# Minibinder design review: a Williamsia epoxide hydrolase family protein

The target was a limonene-1,2-epoxide hydrolase family protein from Williamsia.

Target sequence: MALVYPQRSDSDRTRRGGSVVDCLLWSPEDVTIRFLESLALADPDVAEQMLAPQVEYRVGRSGTRRGRAAVMRRLHRIAGSSWGFDVVVHQVTRVGSTVRTERTDAFIRGRLRIQVAVRGTAEVHDGKIVRWQDEMGRVALVRAISRGLLGAAVPSVRAHMPPQ

Starting binder sequence: MDPDKIYTLKDLLELFDIDEDATIDAIENLDPPLTEEQAEDLYEFAKEFRGDGETAKIVLRFARFVIARRNGLPVDFKQ

Predicted complex (target, then binder):
């Protein structure tokens, strides 16, 4: 899937809150999906534009990362400079400004492929992600990383994306 | 599977239904070899995603097992 950015148009100042023009038509779930897809397409500029300046990011019970710059530094490590990223979203639900996703994430580095089921929650205000929380099970994470290491040595073990 | 019951490589391989001897042979001939830097990356990766040290320790232990076997050391995965 290709991401296309239209040229910036002259629009009402209230509608220019840092979003690409077409993002003004996007629901909270569309913002959430576009953010994930931008990481998979290795387009950090698009991903960064979808984060609020004071975005909060947390995985499980880890400490909360705060601020767009801090979050983008982490994302560059896992979906850019050190690791590739791929994702399949299986389910998206929204209640108000809260979006929940069930997905399969893959983190790729050469022959290493770490593929894990993730449950995500995003809060989206004014077309920007203000809070992002991902969760995965301990068993699932151990299995995913172990499979990645074994799959680098034994190709038949390497994980593949399930269908949507 | 209960992660607290993953004590040996065989326990782990049951998740994937693969032969242990073939897996050890592949690990010992892995090219390019897994590096200590990559093992530390995996540790930090697991620690950051789970937020606890127990999961990350299992990951690091397994990664270091892979490195040691590739370097010819007759170590076991168990801890």
């Amino acid at each position: 899937m290709a991401l296309v950015y239209p040229q910036r148009s002259d629009s009402d100042r209230t509608r220019r809150g840092g979003s690409v023009v077409d993002c003004l038509l996007w629901s909270p779930e569309d913002v959430t999906i576009r953010f994930l897809e931008s990481l998979a397409l290795a387009d950090p500029d698009v991903a960064e534009q979808m984060l609020a300046p004071q975005v909060e990011y947390r995985v499980g019970r880890s400490g909360t990362r705060r601020g767009r710059a801090a979050v983008m530094r982490r994302l560059h490590r896992i979906a850019g400079s050190s690791w590739g990223f791929d994702v399949v979203v299986h389910q998206v639900t929204r209640v108000g400004s809260t979006v929940r996703t069930e997905r399969t994430d893959a983190f790729i580095r050469g022959r290493l492929r770490i593929q894990v089921a993730v449950r995500g929650t995003a809060e989206v205000h004014d077309g920007k992600i203000v809070r992002w929380q991902d969760e995965m099970g301990r068993v699932a994470l151990v299995r995913a990383i172990s499979r990645g290491l074994l799959g680098a040595a034994v190709p038949s073990v390497r994980a593949h994306m399930p269908p949507q | 599977m209960d992660p607290d019951k993953i004590y040996t490589l065989k326990d782990l391989l049951e998740l994937f239904d693969i032969d242990e001897d073939a897996t050890i042979d592949a690990i010992e001939n892995l090219d390019p070899p897994l590096t200590e830097e990559q093992a530390e990356d995996l540790y930090e990766f697991a620690k950051e995603f789970r937020g606890d040290g127990e999961t990350a320790k299992i990951v690091l232990r397994f990664a270091r097992f892979v490195i040691a076997r590739r370097n010819g050391l007759p170590v076991d995965f168990k801890q």

All structures and changes in binding described here were predicted by computer, and none was measured experimentally.

## Around target R143, R111 and R138

The first variant was L15H + T55W. In binder helix 1, L15 had rested against target R143 and hydrogen-bonded to it through the backbone, while T55 in helix 4 had touched target R138. The variant scored below its parent, the starting design. It could not be placed reliably on the target. Tryptophan may have been too bulky, but either change could have been responsible.

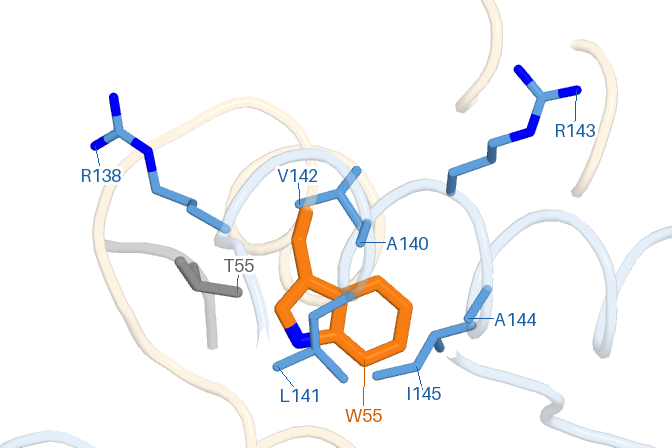
T55W overlaid on the parent's pose near target R138, L141 and V142, with the old side chain gray, the new one orange and target residues blue. Dashes in these pictures mark polar contacts in a single prediction; a bond that most other predictions lack is treated as absent in the text.

D31E + A63P altered a binder loop residue whose backbone hydrogen-bonded to target R111, and a helix 4 alanine that grazed target L149. This pair also scored below the parent, and its position on the target was uncertain. Proline lacks the backbone NH that a helix relies on, making it the likelier cause.

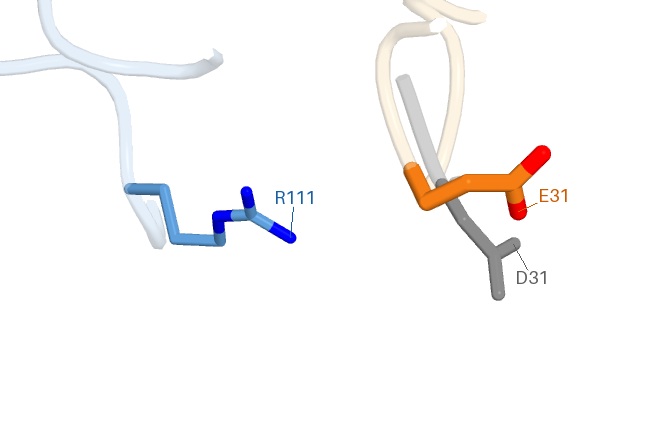
D31E beside target R111.

In E20L + R50G, binder E20 in helix 2 had no consistent target contact, whereas R50 in helix 3 lay against target L141 and R138. The variant scored above the parent and replaced it. L20 also lacked a steady partner, and G50 lightly brushed target V59, G60, M136 and L141. Binder G51 gained a backbone hydrogen bond with target S62, and binder I27 met target L149 and L150, although the salt bridge from binder D4 to target R138 was among the losses. Removing a positive charge beside R138 plausibly relieved repulsion, but R50G was never tried alone.

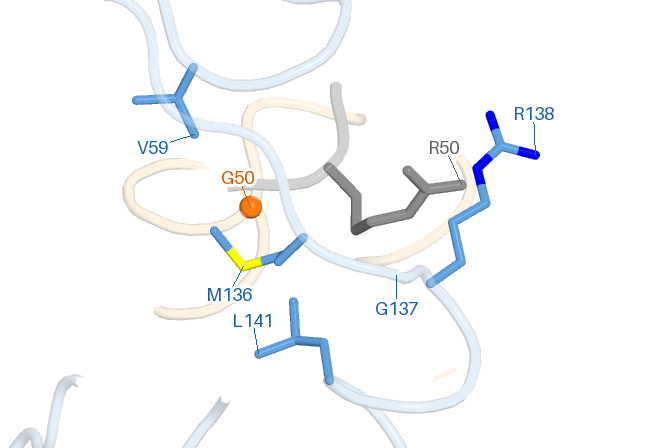
R50G among target V59, M136, R138 and L141.

## The hydrophobic surface around target I145 and F107

D4E + L42I changed binder loop residue D4, by now without a regular partner, and helix 3 residue L42, which leaned on target L149. The result scored far below the parent, with no dependable binding arrangement. Isoleucine branches close to the backbone and may have fitted the helix poorly, though the contacts did not explain so large a drop.

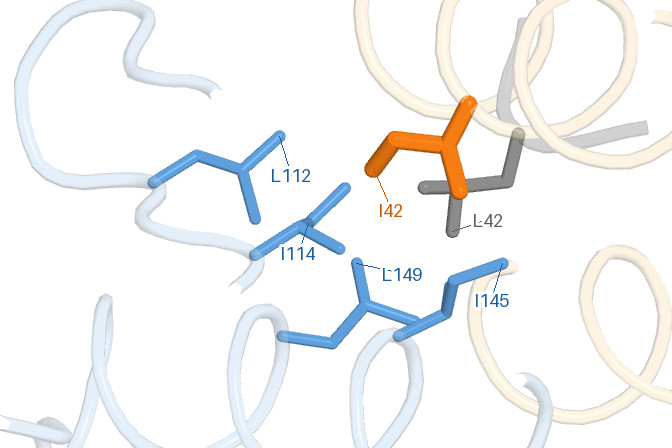
L42I near target L112, I114, I145 and L149.

A46F + V59N replaced a binder helix 3 alanine that skimmed target L141 and I145, and a helix 4 valine that sat against I145. The variant scored far below the parent, and no clear placement emerged. Phenylalanine may have overfilled a tight space, while asparagine put a polar amide where a nonpolar contact had been.

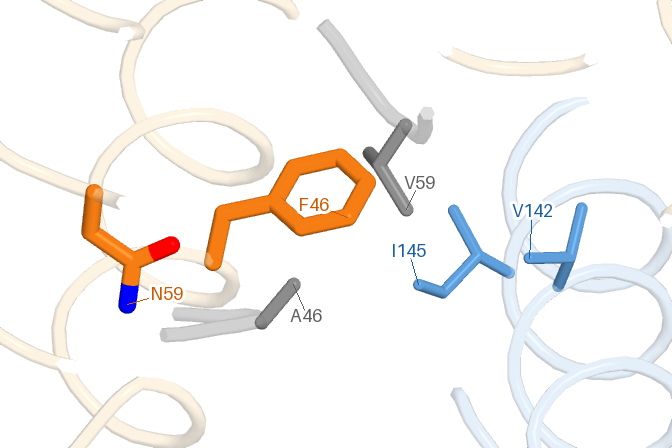
A46F + V59N opposite target V142 and I145.

Next came L30I + F45L. Binder L30, in a loop, had touched target A153, and F45 in helix 3 had nestled among target W83, F107, I114 and I145. This variant scored far below the parent and yielded no trustworthy complex. Leucine may have covered that partly aromatic patch less well than the ring, though the loop change could also have mattered.

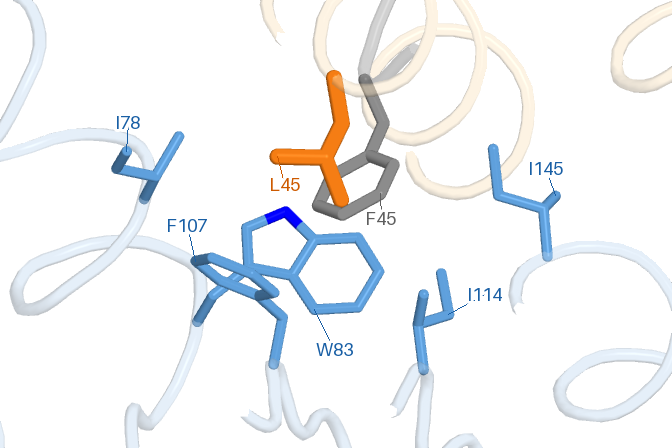
F45L among target I78, W83, F107, I114 and I145.

F16L + F49L exchanged two binder rings for leucines. F16 in helix 1 had contacted target R143, and F49 in helix 3 had reached target I78, F107, V116 and M136. The pair scored above the parent, and both changes were carried forward. L16 lay against target R143 and S146. L49 met target F107, M136 and L141, and its backbone hydrogen-bonded to target R74. Elsewhere, binder A26, L34 and F62 picked up target V154, L149 and L150, respectively, while the G51 hydrogen bond disappeared. The smaller hydrophobic side chains may have let the whole binder settle differently.

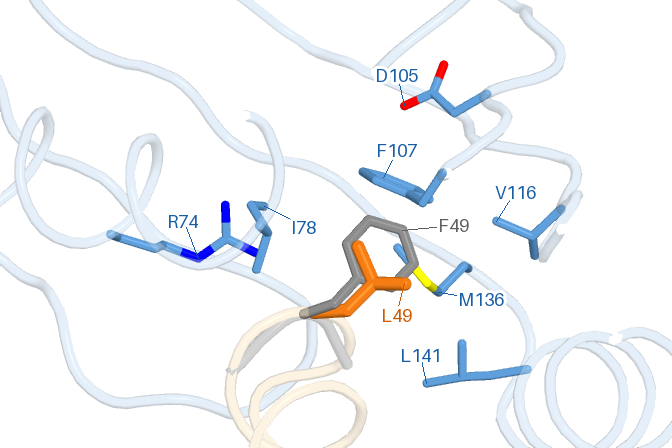
F49L with target R74, I78, F107, V116, M136 and L141.

## Along target R138, L141 and V142

E54D + N71K lay in binder helix 4, where E54 had only just reached target R138 and N71 had no lasting contact. Scoring above the parent, this variant became the new one. Neither new residue engaged the target consistently, but binder L16 gained contact with target V142 and a backbone hydrogen bond to target R143. Any benefit was probably indirect, since contacts at the changed positions did not account for it.

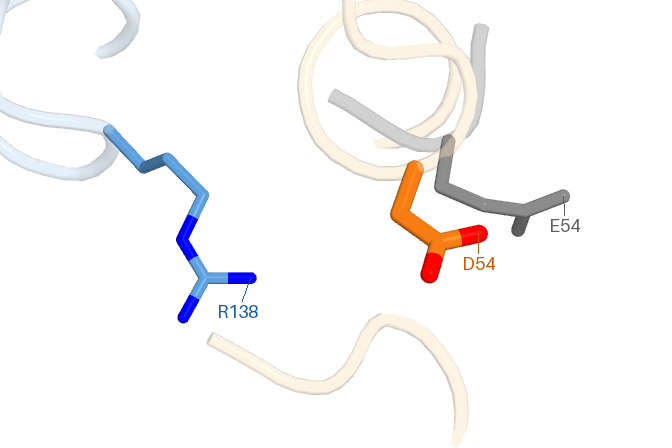
E54D near target R138.

L49I + V59I involved binder L49, with its hydrogen bond to target R74 and contacts with F107, M136 and L141, and binder V59, which touched target V142 and I145. It scored below the parent. I49 kept target F107 and L141 and added I78, but lost M136 and the hydrogen bond. I59 kept valine's partners, while binder L16 lost its recent gains. Side-chain shape at position 49 seemed the likelier explanation, although the changes were not separated.

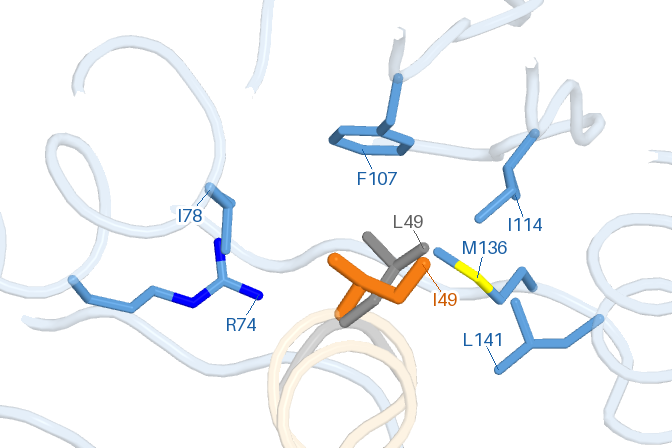
L49I among target R74, I78, F107, M136 and L141.

L42R + V59I repeated that valine change opposite target V142 and I145, and replaced binder L42, then in marginal contact with target L112, I145 and L149. The variant scored far below the parent and had no convincing position on the target. A long, charged arginine probably suited these nonpolar neighbors poorly, although V59I may have contributed.

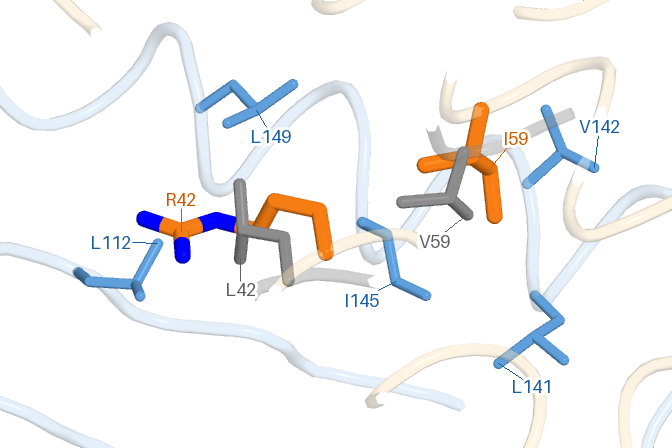
L42R + V59I facing target L112, V142, I145 and L149.

In L13E + G50L, binder L13 in helix 1 had no persistent target contact, and G50 sat just within reach of target V59, G60, M136 and L141. The combination scored far below the parent, leaving the bound arrangement unresolved. Leucine may have crowded the close approach that glycine allowed, or glutamate may have disturbed the binder's own packing.

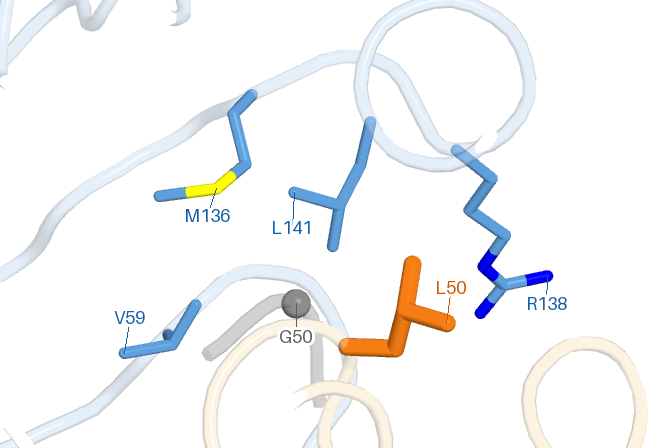
G50L beside target V59, M136, R138 and L141.

## The helix face from target R143 to L150

I18F + T23S changed binder loop residue I18, which grazed target R143, S146 and L150, and helix 2 residue T23, which rested on L150. This variant scored above the parent and took its place. F18 made fuller contact with target R143, S146, R147 and L150. S23 still touched L150, which gained binder I27 as a partner and lost binder F62. The larger ring likely covered the target's leucine and the nonpolar stems of its arginines better, though a contribution from serine could not be excluded.

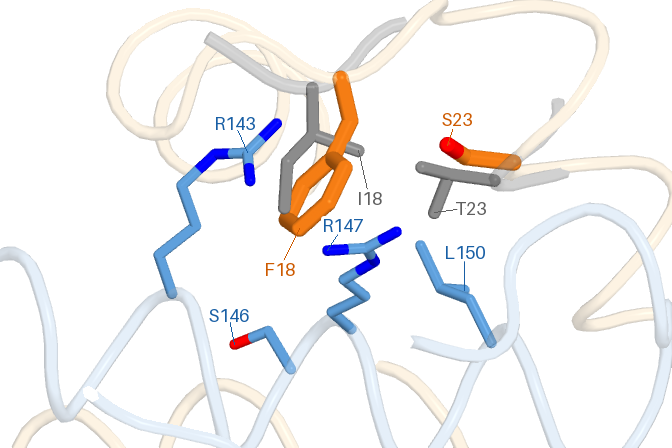
I18F + T23S along target R143, S146, R147 and L150.

## The patch around target W83, F107 and M136

L16D + L49A removed two binder leucines. L16 had touched target V142 and R143, with a backbone hydrogen bond to the latter, and L49 had lain against target F107, M136 and L141. The variant scored far below the parent and could not be positioned with confidence. A short acid and a methyl group probably gave up hydrophobic contact at two separate sites.

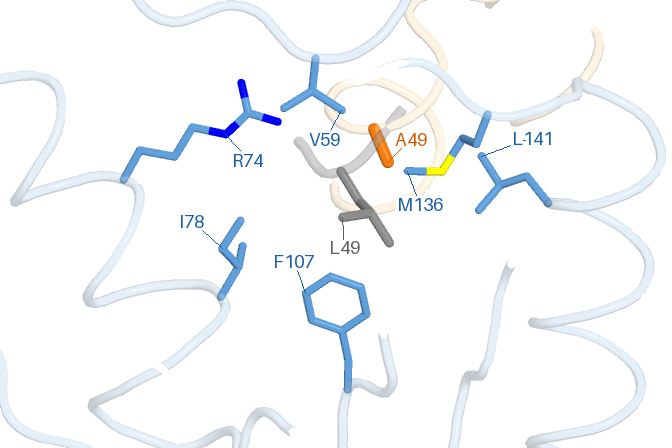
L49A near target V59, I78, F107, M136 and L141.

P32L + F45A replaced a binder loop proline that brushed target R111, and the binder ring seated among target I78, W83, F107 and I114. It scored below the parent. A45 made no sustained contact, while L32 leaned on target R111 and binder D31 formed a salt bridge with it. Binder L49 gained target I114 but lost M136, and binder S23 lost target L150. The loop contacts may have partly offset the missing ring.

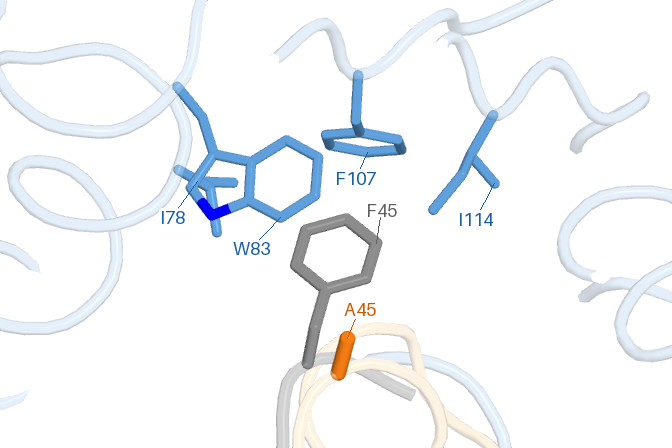
F45A opposite target I78, W83, F107 and I114.

F45V + I58F changed that same ring, with the same partners, along with binder I58, which touched target V142 from helix 4. This variant scored far below the parent. V45 retained only target W83, and F58 reached nothing beyond V142. Losing the ring probably hurt, but the variant with the still smaller alanine had fallen less. Valine's branching, the bulk of F58 or the absence of P32L could have made the difference.

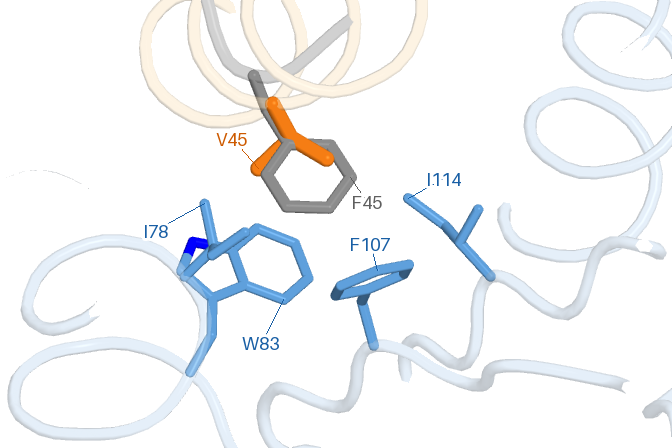
F45V with target I78, W83, F107 and I114.

## The interface as a whole

The best design combined E20L + R50G, F16L + F49L, E54D + N71K and I18F + T23S. It scored far above the start, and its interface was predicted with confidence.

Final binder sequence: MDPDKIYTLKDLLELLDFDLDASIDAIENLDPPLTEEQAEDLYEFAKELGGDGDTAKIVLRFARFVIARRKGLPVDFKQ

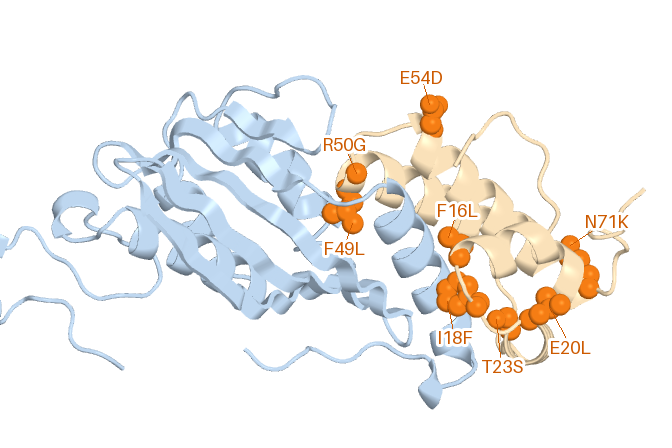
The whole final complex, with the target pale blue, the binder pale orange and side chains that differ from the start as orange spheres.

The predictions favored hydrophobic coverage of two adjoining surfaces. On the patch around target W83, F107 and M136, they preferred an aromatic ring at binder position 45, leucine at 49 and glycine at 50. Along the target helix from V142 to L150, they preferred leucine at binder positions 16 and 42, phenylalanine at 18 and valine at 59, with binder I27, I58 and F62 adding nonpolar contact. Target arginines supplied polar partners in the final model: R74 and R77 formed salt bridges with binder E48, R138 formed one with binder D52, and R111 and R143 hydrogen-bonded to the binder backbone.

Predicted binding was poorer in designs with a positive residue at binder position 50, charged or polar residues at 16, 42 or 59, bulk at 46, 50 or 55, proline within helix 4, or no ring at 45. Even variants exchanging leucine for isoleucine scored below their parents. Because every variant carried two changes, each single-position preference remained an inference.